# Reading an interface one change at a time: a minibinder against PhnH

The target is PhnH, a protein of the phosphonate C-P lyase system, from Desulfobulbaceae.

Target sequence: MKIEPIWQPAQQQRIFRALMEAMARPGTIHDIGAWLAEAPAWRGVLACLLDAKSSLADCHHLVEDSDWPLLQARPERPEAADYLLCQGSQEDKLTAKMGSLSCPDQSATLVIQVANLGEGPNFLTMRGPGIPTSRNLAVGGLAASWLTMRDRHLSFPLGIDLILADQQKITAIPRTTRLENTP

Starting binder sequence: MSIEELIEEADSLLSDLGLSSPAKILFKYLAQEDTEEAKEFIEFLKEVYEENPDSFEEFKEENE

Every structure and every shift in binding described here is a computer model's prediction; none of it was observed in an experiment.

## F27W/D34N/N52V

Start with three changes to the binder. Phe27, in helix 2, grazes the target's Phe16 and Met20. Asp34, in the loop after that helix, has no lasting partner. Asn52, in the loop before helix 4, hydrogen-bonds through its side chain to the backbone of the target's Ile131 and rests against Pro132. True or false: relative to the parent sequence, F27W/D34N/N52V would favor binding to the target.

False; the variant is predicted to disfavor binding strongly. The model no longer settles on a reliable placement for the binder, so there are no new contacts to read. One likely contributor is N52V, since valine's side chain cannot form a hydrogen bond, but the three changes were made together. The parent sequence stays as it was.

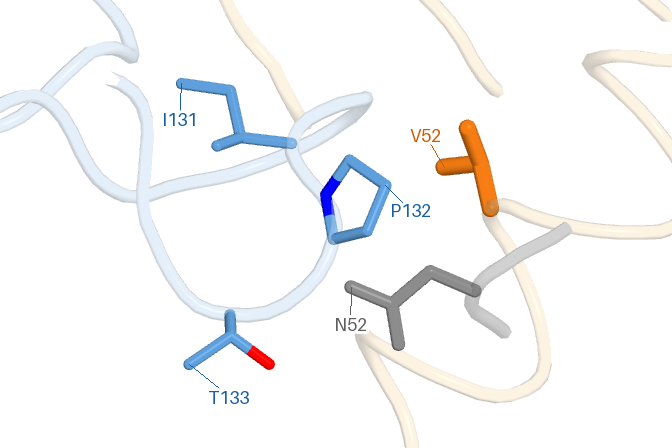
N52V laid onto the earlier design's pose, with the old side chain in gray, the new one in orange and the target's Ile131, Pro132 and Thr133 in blue. In every panel, a dashed line is a polar contact in that particular model; a bond that most other predictions lack is treated as absent in the text.

## L17M/Y29K/S55T/N63L

Leu17, in helix 1, lightly meets the target's Pro129, and Tyr29, in helix 2, has no steady contact. In helix 4, Ser55 hydrogen-bonds to the backbone of Gly130, while Asn63 lies against Phe156. What would you expect if L17M/Y29K/S55T/N63L were applied to the binder and then tested against the target?

Expect much stronger binding, by the model's prediction. Lys29 now forms a salt bridge with the target's Asp51 and hydrogen bonds to the backbone of Cys48 and Leu49. Thr55 keeps the Gly130 bond and adds contact with Pro129; Leu63 still covers Phe156. Elsewhere, the binder's Leu19 and Ser20 pick up Pro174 and Arg175, though Asn52 loses its bond to Ile131. Lysine's positive charge plausibly suits Asp51, but no single change can claim the gain. All four are carried forward.

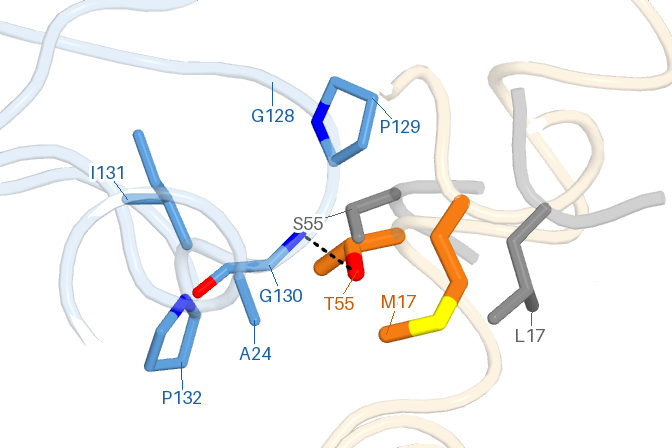
S55T and L17M, shown with the target's Ala24, Gly128, Pro129, Gly130, Ile131 and Pro132.

## S21N/K24M/F41H/F59Q

Two of these positions, both in helix 2, meet the target's Asp105: Ser21 by hydrogen bonds and Lys24 by a salt bridge. Phe41, in helix 3, covers Arg17 and Met20. Phe59, in helix 4, sits among Pro129, Phe156 and Thr176. Kindly let me know what you would expect S21N/K24M/F41H/F59Q to do to the strength of binding, if anything.

Probably weaken it, and by a large predicted margin. Asn21 keeps a side-chain bond to the Asp105 backbone, but Met24 has no steady partner. His41 shifts to Phe16 and Arg17, and Gln59 touches the same three residues as before. Methionine carries no charge to answer Asp105, which may be part of the cost. The parent sequence is kept.

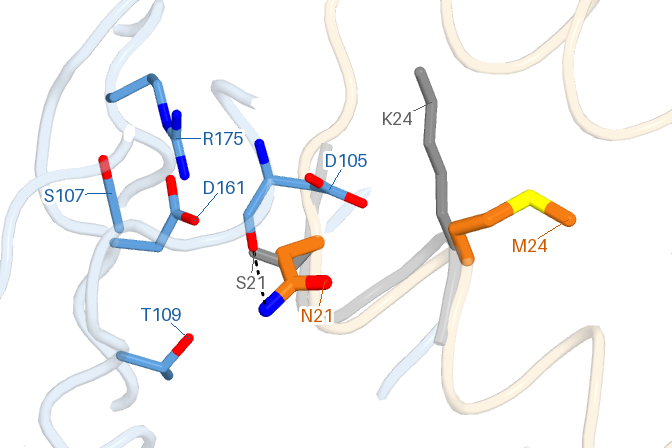
S21N and K24M, shown with the target's Asp105, Ser107, Thr109, Asp161 and Arg175.

## L30R/D34E/F41Y/E51D

Leu30, in helix 2, lies on the target's Phe16, and Asp34, in the next loop, hydrogen-bonds to Gln13. In helix 3, Phe41 covers Arg17 and Met20, and Glu51 forms a salt bridge with Arg25. True or false: relative to the parent sequence, L30R/D34E/F41Y/E51D would favor binding to the target.

False; binding is predicted to be roughly unaffected. Arg30 still lies on Phe16, and Asp51 keeps the salt bridge, as its matching negative charge would suggest. Glu34 loses Gln13, but the binder's Glu37 gains a hydrogen bond to that same residue. Tyr41 trades Met20 for Phe16. Small gains and losses may cancel here. None of the four changes is carried forward.

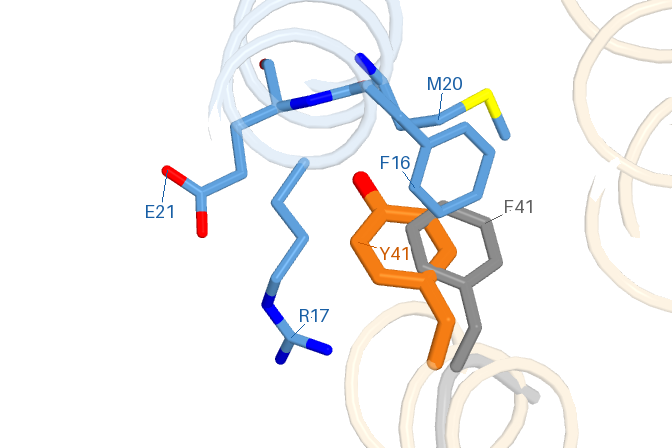
F41Y, shown with the target's Phe16, Arg17, Met20 and Glu21.

## G18K/F41Y/E62D

Gly18, in the loop between helices 1 and 2, makes a hydrogen bond from its backbone to the target's Thr176. Phe41 is again on Arg17 and Met20, and Glu62, in helix 4, only brushes Arg178. What would you expect if G18K/F41Y/E62D were applied to the binder and then tested against the target?

Expect much weaker binding, according to the prediction. Asp62 does gain a salt bridge with Arg178, and Tyr41 keeps both of its neighbors. But Lys18 has only slight contact with Pro129 and Thr176, and the nearby Leu19 and Ser20 lose Pro174 and Arg175. Lysine is far larger than glycine, so it may disturb this loop, though the variant does not isolate it. The parent sequence stands.

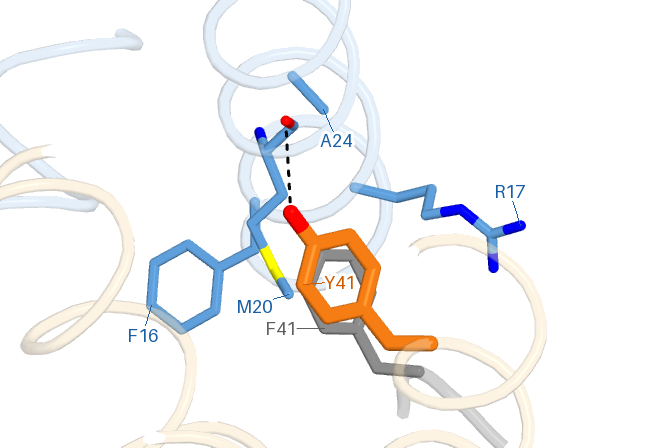
F41Y, shown with the target's Phe16, Arg17, Met20 and Ala24.

## L14A/M17L/E51A

In helix 1, Leu14 touches the target's Met20 lightly, and Met17 does the same with Ala24 and Pro129. Glu51, in helix 3, holds its salt bridge with Arg25. Kindly let me know what you would expect L14A/M17L/E51A to do to the strength of binding, if anything.

Probably weaken it, with a large drop predicted. Ala14 and Ala51 have no steady target contact, and Leu17 keeps only a light touch on Pro129. Leu19 and Ser20 again lose Pro174 and Arg175. Alanine has no charge with which to hold Arg25, a likely part of the loss, but the shares cannot be divided. The parent sequence is unchanged.

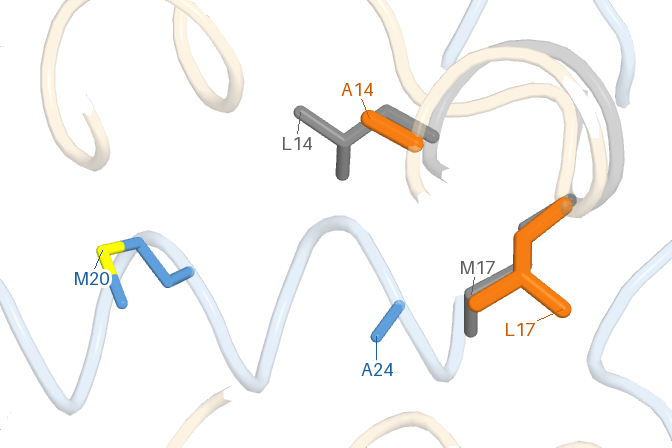
M17L and L14A, shown with the target's Met20 and Ala24.

## S20H/L26F/F56S/F59R

Ser20, in the loop before helix 2, hydrogen-bonds to the target's Asp161 and Arg175. Leu26, in helix 2, fills a greasy patch of Phe16, Leu19, Met20 and Leu49. In helix 4, Phe56 covers Pro129 and Gly130, and Phe59 sits among Pro129, Phe156 and Thr176. True or false: relative to the parent sequence, S20H/L26F/F56S/F59R would favor binding to the target.

False; it is predicted to disfavor binding strongly. Phe26 keeps all four of its neighbors, but Ser56 has none, Arg59 gives up Pro129, and the binder's Thr55 loses its bond to Gly130. His20 now lies against Asp105 and Arg175 without the old hydrogen bonds. Small, polar serine is probably a poor stand-in for phenylalanine beside Pro129. Nothing is carried forward.

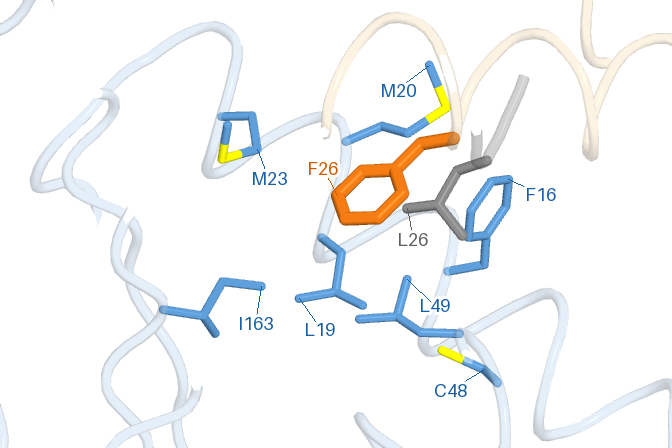
L26F, shown with the target's Phe16, Leu19, Met20, Met23, Cys48, Leu49 and Ile163.

## A23G/F59D

Ala23, in helix 2, contacts the target's Met20 and Met23. Phe59, in helix 4, still has Pro129, Phe156 and Thr176 around it. What would you expect if A23G/F59D were applied to the binder and then tested against the target?

Expect much weaker binding, as modelled. Asp59 forms a salt bridge with Arg178 but leaves its three former neighbors, while Gly23 keeps only a faint touch on Met20. The new charge pairing evidently does not make up for the changes as a whole, perhaps because aspartate cannot replace the aromatic surface against Phe156. The parent sequence remains.

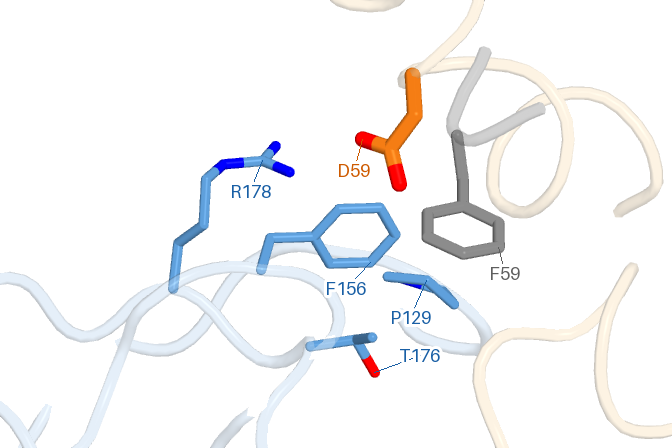
F59D, shown with the target's Pro129, Phe156, Thr176 and Arg178.

## L14D/S21T/K24E

Leu14, in helix 1, lightly touches the target's Met20. In helix 2, Ser21 hydrogen-bonds to Asp105 and Lys24 forms a salt bridge with it. Kindly let me know what you would expect L14D/S21T/K24E to do to the strength of binding, if anything.

Probably weaken it, again by a large predicted margin. The model gives no trustworthy pose, so the new contacts cannot be read. K24E does put a negative charge where a positive one faced Asp105, and repulsion is a reasonable suspicion. The parent sequence carries on.

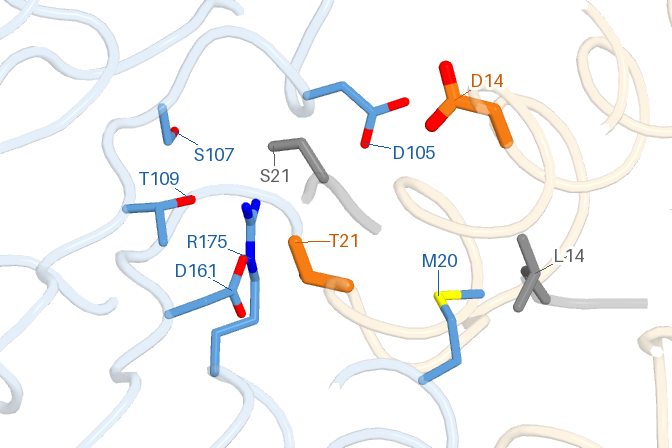
S21T and L14D laid onto the earlier design's pose, shown with the target's Met20, Asp105, Ser107, Thr109, Asp161 and Arg175.

## P22N/E40W/V48L/F59V

Pro22, at the start of helix 2, lies against the target's Met23, Thr109 and Asp161. In helix 3, Glu40 has no steady partner and Val48 touches Ala24 and Arg25. Phe59, in helix 4, keeps its place by Pro129, Phe156 and Thr176. True or false: relative to the parent sequence, P22N/E40W/V48L/F59V would favor binding to the target.

False; the prediction is that it would disfavor binding strongly. Once more the binder has no dependable placement, so the contacts cannot explain the result. Valine's loss of aromatic surface at position 59 may contribute, but three other changes came with it. The parent sequence is retained.

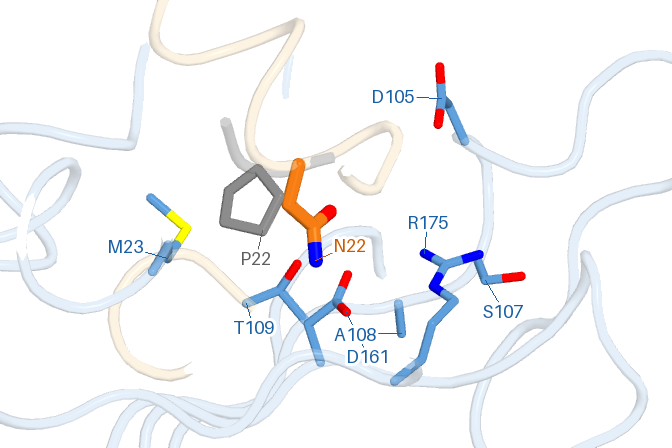
P22N laid onto the earlier design's pose, shown with the target's Met23, Asp105, Ser107, Ala108, Thr109, Asp161 and Arg175.

## L26F/L30I/F56V

In helix 2, Leu26 fills the patch of Phe16, Leu19, Met20 and Leu49, and Leu30 lies on Phe16. Phe56, in helix 4, covers Pro129 and Gly130. What would you expect if L26F/L30I/F56V were applied to the binder and then tested against the target?

Expect much weaker binding, the model predicts. Phe26 now holds only Leu49, Ile30 still meets Phe16, and Val56 has no steady partner. Thr55 also loses its bond to Gly130. Valine is smaller than phenylalanine and may not reach the surface, though the share of each change is unknown. The parent sequence holds.

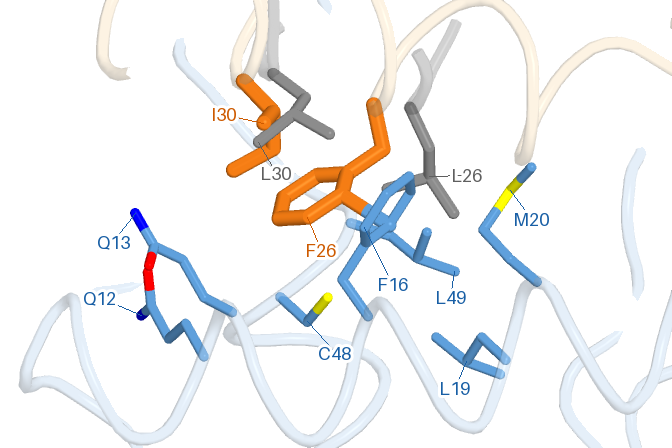
L26F and L30I, shown with the target's Gln12, Gln13, Phe16, Leu19, Met20, Cys48 and Leu49.

## L30M/F44Y

Leu30, in helix 2, touches only the target's Phe16. Phe44, in helix 3, lies along Glu21 and Arg25. Kindly let me know what you would expect L30M/F44Y to do to the strength of binding, if anything.

Probably strengthen it, with a large predicted gain. Met30 reaches Gln13, Phe16, Arg17 and Met20, and its backbone hydrogen-bonds to Gln13. Tyr44 stays on Glu21 and adds a hydrogen bond to Arg25. Tyrosine's hydroxyl, absent from phenylalanine, plausibly suits this charged spot, but the two changes share the credit. Both are carried forward.

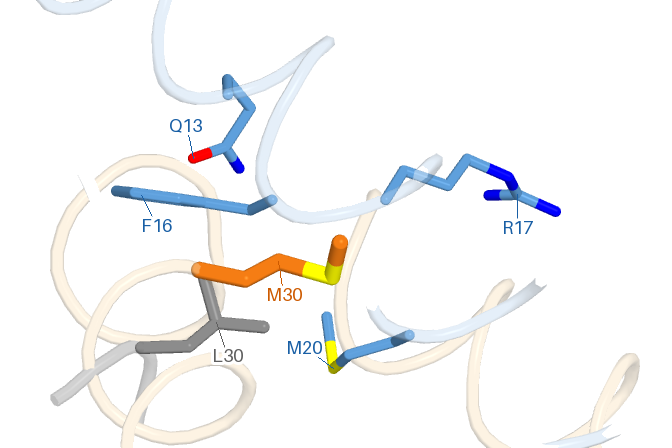
L30M, shown with the target's Gln13, Phe16, Arg17 and Met20.

## E33Q/E40D/F59Y

Glu33, late in helix 2, lies against the target's Gln13. Glu40, in helix 3, has no steady contact. Phe59, in helix 4, remains among Pro129, Phe156 and Thr176. True or false: relative to the parent sequence, E33Q/E40D/F59Y would favor binding to the target.

True, by a plain though not large predicted margin. Gln33 hydrogen-bonds to Gln13 and to the backbone of Pro9, Asp40 forms a salt bridge with Arg17, and Tyr59 keeps all three neighbors. Opposite charges probably help at Arg17, but the gain belongs to the set. All three changes are carried forward.

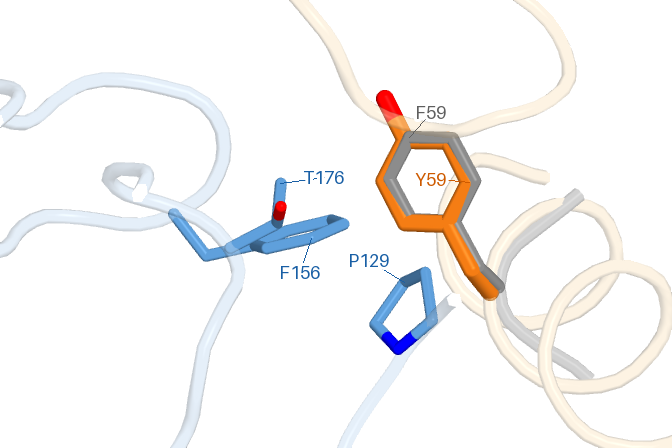
F59Y, shown with the target's Pro129, Phe156 and Thr176.

## P22F/Q33Y/E51D

Pro22, opening helix 2, touches the target's Met23, Thr109 and Asp161. Gln33, near that helix's end, hydrogen-bonds to Gln13 and the backbone of Pro9. Glu51, in helix 3, pairs with Arg25. What would you expect if P22F/Q33Y/E51D were applied to the binder and then tested against the target?

Expect much weaker binding, on the model's account. Phe22 gains Leu49, Tyr83 and Ile163 but leaves Asp161. Tyr33 touches Pro9, Ala10 and Gln13 without the hydrogen bonds, and Asp51 keeps its salt bridge. Nearby, Lys24 loses Asp105. The bulk of Phe22 may push its surroundings aside, so extra contacts need not mean a better fit. The parent sequence stays.

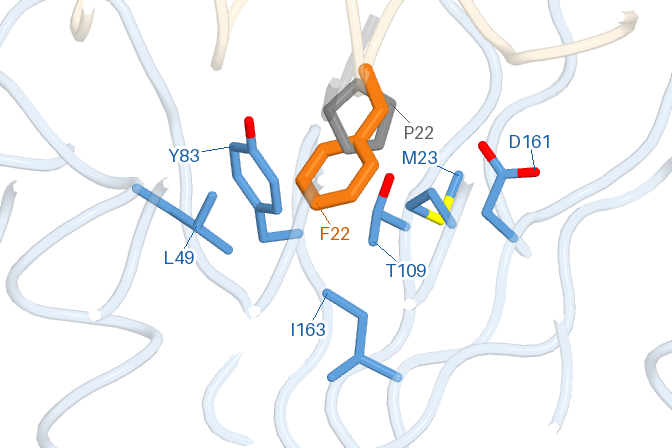
P22F, shown with the target's Met23, Leu49, Tyr83, Thr109, Asp161 and Ile163.

## K24L/M30V/E51D/Y59F

In helix 2, Lys24 pairs with the target's Asp105, and Met30 spans Gln13, Phe16, Arg17 and Met20. Glu51, in helix 3, pairs with Arg25. Tyr59, in helix 4, sits by Pro129, Phe156 and Thr176. Kindly let me know what you would expect K24L/M30V/E51D/Y59F to do to the strength of binding, if anything.

Probably weaken it, and the predicted loss is large. Leu24 has no steady partner and Val30 keeps only Phe16, while Asp51 and Phe59 hold the contacts of the residues they replace. The lost charge at 24 and the shorter side chain at 30 are the likelier causes, though they are not separated. The parent sequence is therefore the best design overall.

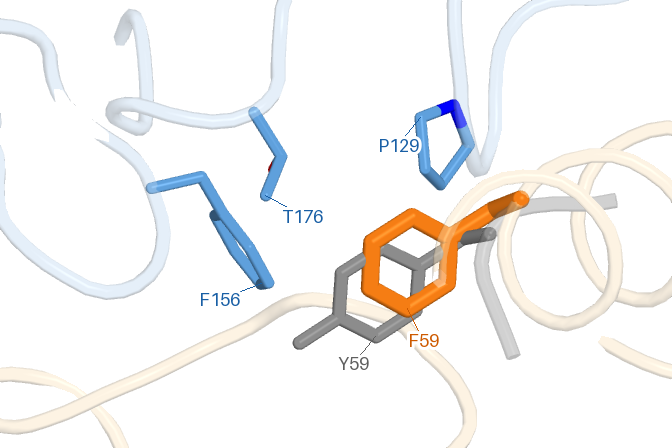
Y59F, shown with the target's Pro129, Phe156 and Thr176.

Final binder sequence: MSIEELIEEADSLLSDMGLSSPAKILFKKMAQQDTEEAKDFIEYLKEVYEENPDTFEEYKEELE

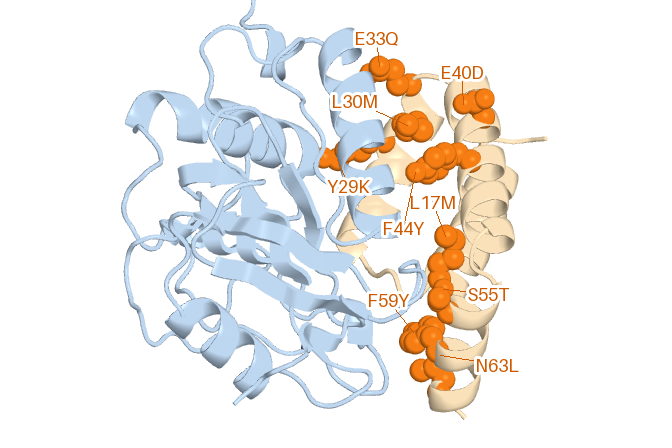
The whole final complex, with the target in pale blue, the binder in pale orange and the side chains that differ from the start as orange spheres.

## What this target wants from a binder

The predictions favor a binder that matches charge at the rim and keeps greasy or aromatic side chains between. Because changes arrived in groups, these are leanings, not proofs.

Positive side chains suit binder positions 24 and 29, facing the target's Asp105 and Asp51. Every variant that replaced Lys24 is predicted to be much weaker. Acids suit positions 37, 40 and 51, near Arg17 and Arg25; at 51, aspartate keeps the pairing and alanine loses it.

In helix 2, leucine at 26 and methionine at 30 serve the patch around Phe16 and Met20. Phenylalanine at 26 appears only in weaker variants. Position 30 is more tolerant, since arginine there came with no predicted change. In helix 4, keep Phe56 by Pro129 and an aromatic at 59 by Phe156; tyrosine at 59 is in the best design, but its edge over phenylalanine is unproven.

Polar side chains earn their place at 20, 33, 44 and 55, where they hydrogen-bond to the target. Avoid bulk at Gly18 and Pro22, and be wary of trading a well-placed contact for a new one: several variants gained a salt bridge or extra greasy contact and were still predicted to bind far less well.